A proline, the first of two in a row, marked this site, in a loop running from a helix into a strand. The target was an ABM domain-containing protein from a Marinimicrobia bacterium, and the binder was a nanobody.

Target: MSCIVIADFFVKPGGSEEFMEWANNDIFPGTRDYEGNVSIEAYVNQDDENQITFYEEWESRKHHEVYLEFRGTDGTMDYIEKMSENPPNIRYFDK

Starting nanobody: QVQLVEYGGGSVQAGGYLRLSCVASGSSISGYVMGWYRQAPGKERELVASIYLDVMTWYADSVKGRFTISRDNAKNTVYLQMNSLKPEDTAVYYCAAQRNRLDPIAYWGQGTQVTVSS

This is the structural model for those sequences.
Amino acid sequence: MSCIVIADFFVKPGGSEEFMEWANNDIFPGTRDYEGNVSIEAYVNQDDENQITFYEEWESRKHHEVYLEFRGTDGTMDYIEKMSENPPNIRYFDK
Amino acid sequence: QVQLVEYGGGSVQAGGYLRLSCVASGSSISGYVMGWYRQAPGKERELVASIYLDVMTWYADSVKGRFTISRDNAKNTVYLQMNSLKPEDTAVYYCAAQRNRLDPIAYWGQGTQVTVSS
């Protein structure tokens, strides 16, 4: 049984293109290689171009939590905070 | 169930500092998004800082660079370090726990008063 993770990011106006390029080029390759990741993709909300959603599948919620702790060590969380108008929202679902 | 109790409020001169603590009891806060909110008289309660997993932090623009949120899961405690305090930081500060940022707050503390005089 895998875990679906939906993470919503609320990017500062004008920053969404940069945020998407950063996610796809600089972050996601490492995420897809990380223990327990099944998939990750990012999508821009058609009704609000400053809202970006990561749709992720992980072997478990714990795998995702360990991965987030790793990202806290490499500057990723600081970049996300800098780019964000509001705090991200993360939800976990059974698949 | 979780009970949240805030400590560390008080009166301080502008430019000073305070450190707030939020001590949780009943259950662990490790799975929660923890936040500090504040409410000045006549104003709506506003989020000032939040933290998830010790690494995912967020700050309101009005406090960026001056306030730091942290947590110590071994002590079941969340902190707010408040530096370079301004009179406009005067408010009741509340600790809160929720499952994610868009869910209703599951638990509130009773609040602690912070007063910053010029």

All structures were predicted, and each effect reflects a computed assessment of the interface rather than a measurement. Numbering is sequential along each chain, not by an antibody scheme. Every substitution was made in the best nanobody so far, the baseline.

The first step, Val55Leu, changed a CDR2 valine that rested against target Glu69, Gly72 and Met77. It was predicted to impair binding. No reliable complex emerged, so crowding against the target's helices was only a possible cause.

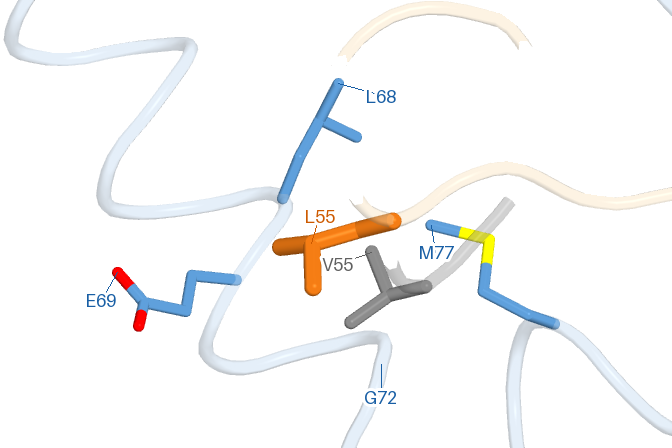
Val55Leu by target Glu69, Gly72 and Met77, with the old side chain gray, the new one orange and target residues blue. Dashes in these pictures mark polar contacts in a single prediction; the discussion ignores those that don't recur across predictions.

In Tyr52Met/Tyr59Val, the first CDR2 tyrosine had hydrogen-bonded to target Arg61 and Tyr92 and touched Leu68 and Ile90; the second had leaned on target Glu81. The modelled interface improved, and both substitutions entered the baseline. Met52 lay against target Asn89 and Ile90, the Val59 backbone bonded to target Glu81, and binder Trp58 gained a hydrogen bond to the target's Ser84 backbone. This step alone could not apportion the credit.

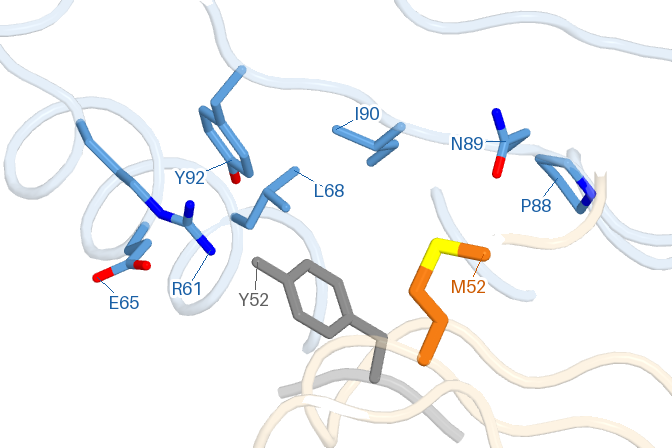
Tyr52Met among target Arg61, Asn89, Ile90 and Tyr92.

Leu53Arg/Leu102Arg replaced a CDR2 leucine touching target Ile90 and a CDR3 leucine grazing target Asp8, Phe10, Asn89 and Arg91. The variant underperformed badly in silico and could not be placed with confidence. Repulsion from target Arg61 or Arg91 may have contributed.

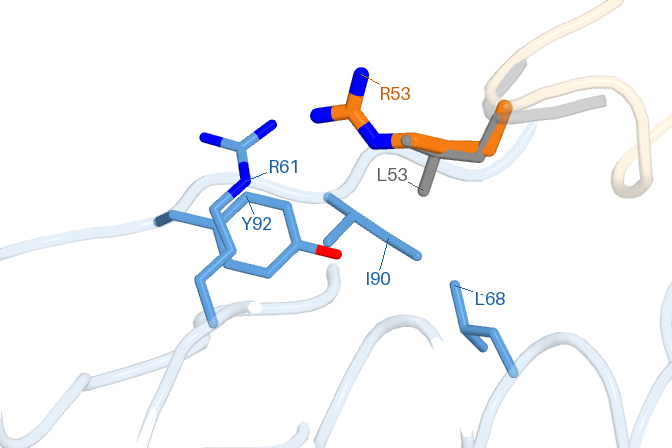
Leu53Arg near target Arg61, Leu68, Ile90 and Tyr92.

Arg101Pro altered a CDR3 residue that lay along target Pro87 and Asn89, its backbone hydrogen-bonded to the latter. The modelled interface deteriorated. Proline kept the packing but lost the bond, plausibly because its ring removes the amide hydrogen and restricts the loop's shape.

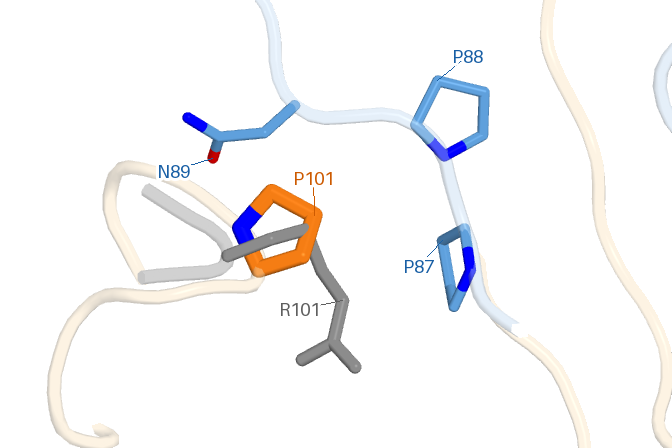
Arg101Pro beside target Pro87, Pro88 and Asn89.

Ser50Thr added a methyl group to a CDR2 serine in contact with target Pro87. It was predicted to improve binding and was carried forward. Threonine met the same proline, perhaps more snugly, although the contacts offered no clear explanation.

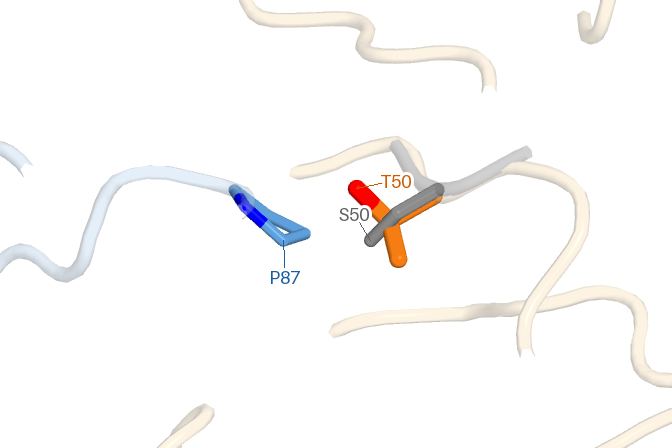
Ser50Thr next to target Pro87.

Next came Trp58Asn/Leu102Ser. The CDR2 tryptophan had covered target Glu85, Asn86 and Pro87 while bonding to the Ser84 backbone, and the leucine had touched target Arg91. Predicted binding was severely impaired, with no dependable arrangement of the partners. Both substitutions removed nonpolar surface, and either could have been responsible.

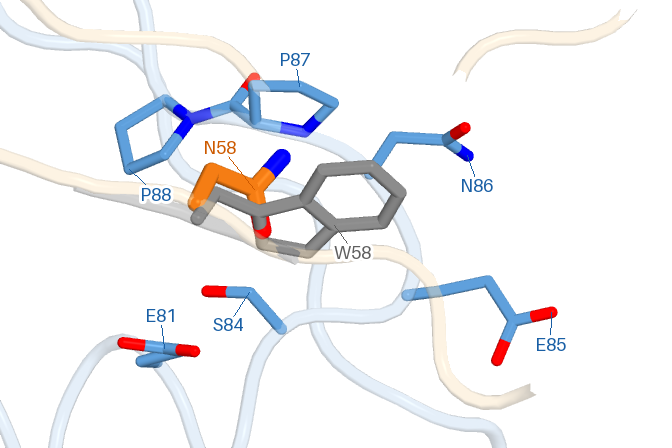
Trp58Asn, laid onto the earlier design's pose, by target Ser84 through Pro88.

Val59Lys/Arg101Leu changed two residues whose backbones bonded to target Glu81 and Asn89, respectively. The pair underperformed in silico. Both bonds survived and Lys59 added a salt bridge to target Glu81, but binder Thr50 left target Pro87 and binder Trp58 lost its hydrogen bond. Losses along the loop may have outweighed the new charge pair.

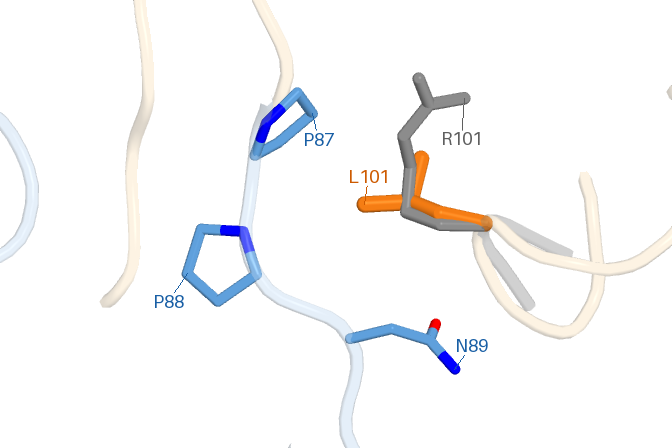
Arg101Leu alongside target Pro87, Pro88 and Asn89.

Arg101Pro/Leu102Ala replaced the arginine on target Pro87 and Asn89 and its neighbour on target Arg91. The combination was predicted to impair binding. Proline again lacked the backbone bond, and alanine only brushed target Asn89, suggesting a looser hold on the strand.

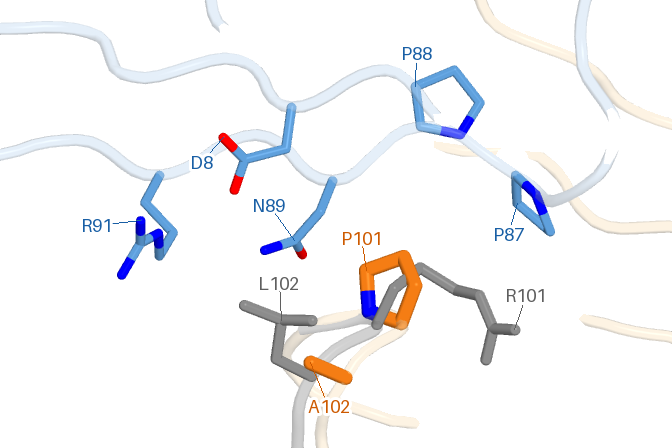
Arg101Pro/Leu102Ala facing target Pro87, Asn89 and Arg91.

In CDR2, Met56Trp/Thr57His enlarged a methionine nestled among target Met77, Pro88 and Ile90 and a threonine just within reach of target Glu81. The modelled interface deteriorated sharply. Tryptophan additionally reached target Phe9, Leu68 and Ile80, while histidine made little contact. However, binder Met52 and Leu53 lost contacts with the strand, and Trp58 its hydrogen bond, so the added bulk may have displaced its neighbours.

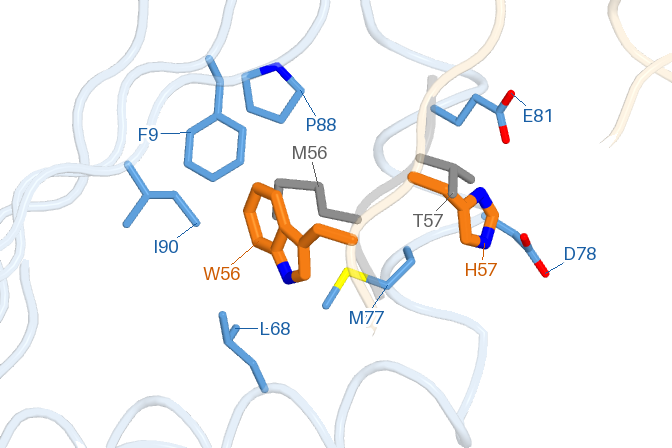
Met56Trp/Thr57His amid target Phe9, Met77, Glu81, Pro88 and Ile90.

Trp58Gly removed the side chain spanning target Ser84 through Pro87. On its own, this was predicted to impair binding greatly, and no trustworthy complex was obtained. The indole, with its broad face and hydrogen-bond donor, probably anchored the nanobody on this loop.

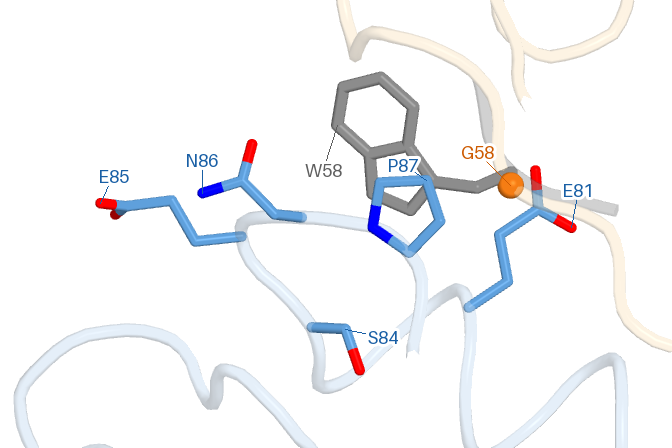
Trp58Gly by target Ser84, Glu85, Asn86 and Pro87.

Val59Leu lengthened the residue whose backbone bonded to target Glu81. The modelled interface was essentially unchanged, and valine stayed. Leucine made the same bond, as might be expected of a main-chain interaction.

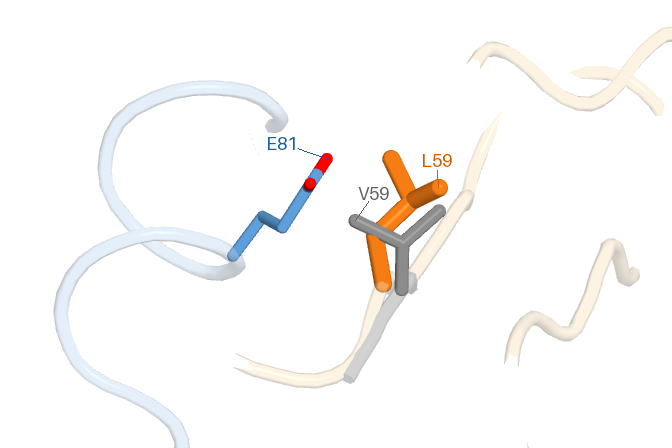
Val59Leu near target Glu81.

Val59Tyr/Asn100Gly restored tyrosine at that Glu81 contact and stripped a CDR3 asparagine that skimmed target Asn89, Ile90 and Arg91. This design underperformed by a wide margin in silico. Its placement was too uncertain for contacts to explain why.

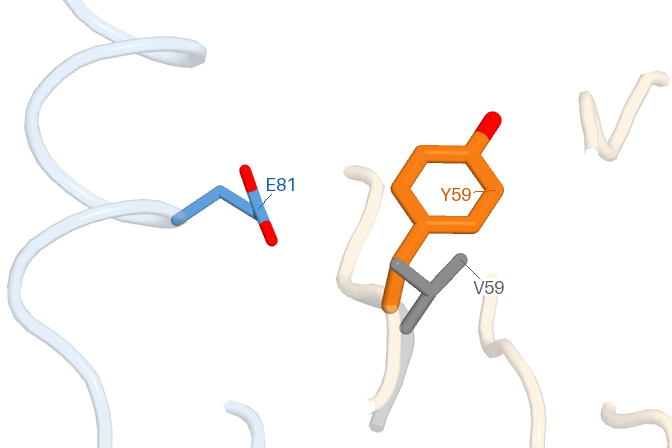
Val59Tyr beside target Glu81.

Asn100Gly then removed that lightly engaged asparagine alone. The modelled interface deteriorated. Glycine scarcely reached target Asn89, and binder Met52 lost its contact there; a more flexible CDR3 was one possible cause. The larger loss in the preceding step suggested that Tyr59 had carried a cost of its own.

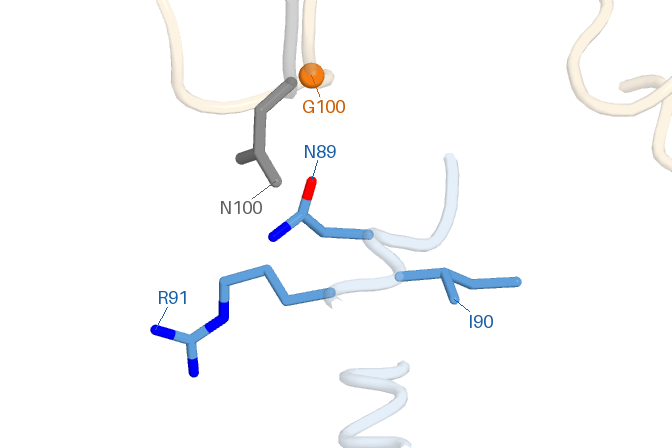
Asn100Gly opposite target Asn89, Ile90 and Arg91.

Met52Tyr reverted a methionine that by now rested on target Pro88 and Asn89. Predicted binding held about level, and methionine remained. Tyrosine recovered its bond to target Arg61 and its contact with Ile90. Since either residue served here, the earlier joint gain probably owed more to Tyr59Val, although the baseline had since changed.

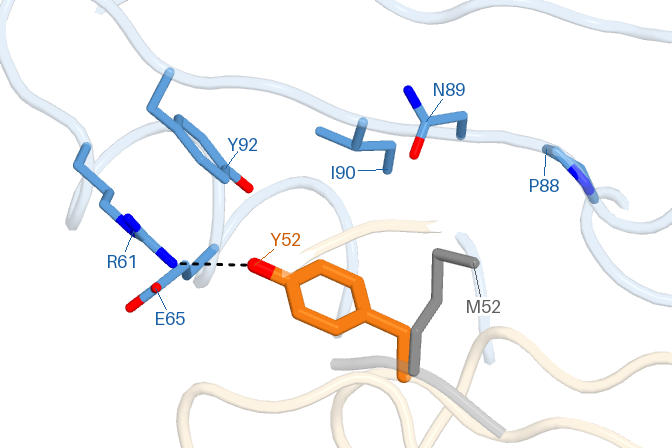
Met52Tyr among target Arg61, Pro88, Asn89 and Ile90.

Thr50Asn/Leu102Ile exchanged the residues touching target Pro87 and Arg91, respectively. A steep deterioration of the modelled interface followed. Asparagine still met the proline, whereas isoleucine left the arginine and only grazed target Asn89. These modest shifts did not explain so large an effect or single out either substitution.

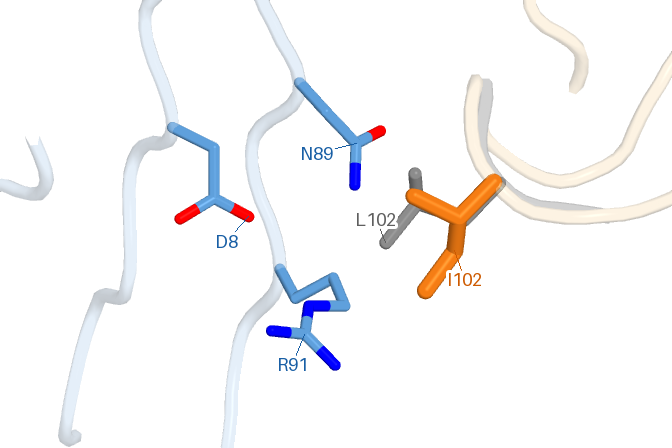
Leu102Ile near target Asp8, Asn89 and Arg91.

Arg101Ser shortened the residue lying on target Pro87 and backbone-bonded to Asn89. It far outperformed the baseline in silico and was adopted. Serine kept that bond and added one to the target's Pro88 backbone. Binder Asn100 now bonded to the target's Ile90 backbone and binder Leu102 reached target Phe10, though Val59 lost its bond to target Glu81. A small polar residue apparently seated CDR3 on the strand in a way that proline and leucine had not.

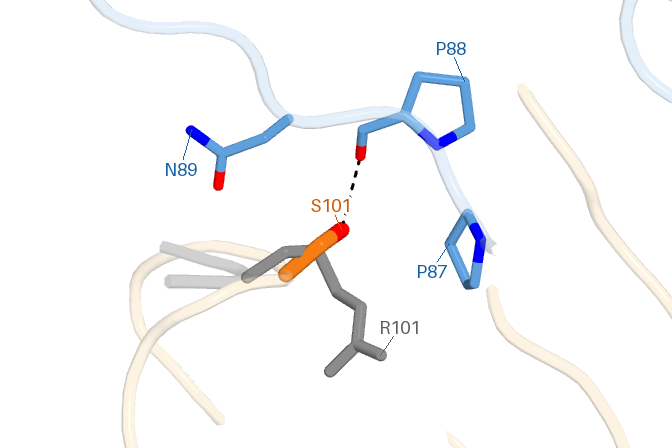
Arg101Ser against target Pro87, Pro88 and Asn89.

Val55Tyr/Thr57Leu replaced a valine now touching target Leu68 and a threonine now hydrogen-bonded to target Glu81. Together they were predicted to impair binding. Tyrosine spread over target Leu68, Glu69 and Gly72, but binder Leu53 lost its contact with that helix, and Leu57 could not replace the hydroxyl's bond. Either crowding or the missing bond could have accounted for the result.

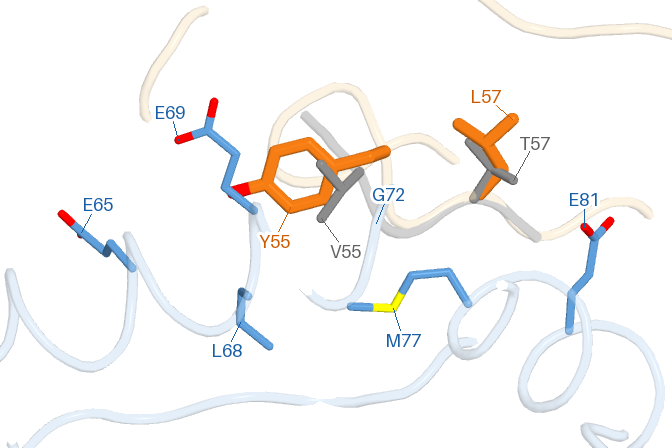
Val55Tyr/Thr57Leu by target Leu68, Glu69, Gly72 and Glu81.

The best design overall carried Ser50Thr/Tyr52Met/Tyr59Val/Arg101Ser. It greatly outperformed the starting nanobody in silico, and its interface was predicted with confidence.

Final nanobody: QVQLVEYGGGSVQAGGYLRLSCVASGSSISGYVMGWYRQAPGKERELVATIMLDVMTWVADSVKGRFTISRDNAKNTVYLQMNSLKPEDTAVYYCAAQRNSLDPIAYWGQGTQVTVSS

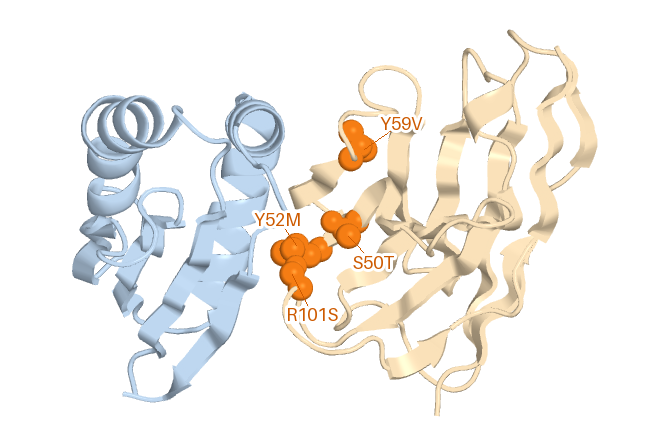
The whole final complex, with the target pale blue, the binder pale orange and side chains that differ from the start as orange spheres.

The predictions favored a binder that gripped the target's proline loop and paired with the adjoining backbone. Tryptophan at binder position 58 and threonine at 50 packed against target Pro87. In CDR3, a small hydroxyl-bearing serine at 101, flanked by Asn100 and Leu102, completed a run of hydrogen bonds to target Pro88, Asn89 and Ile90. Toward the helices, the preferred combination was compact Val55, flexible Met56 and polar Thr57. Position 52 accepted methionine or tyrosine, and 59 valine or leucine.

The predictions argued against removing Trp58, placing proline at 101 or glycine at 100, and enlarging Val55. Extra bulk at 56 and 57, arginine at 53 and replacements for Leu102 also fared poorly, though only as parts of paired substitutions. Extra contacts were not enough when the fit along the loop and strand suffered.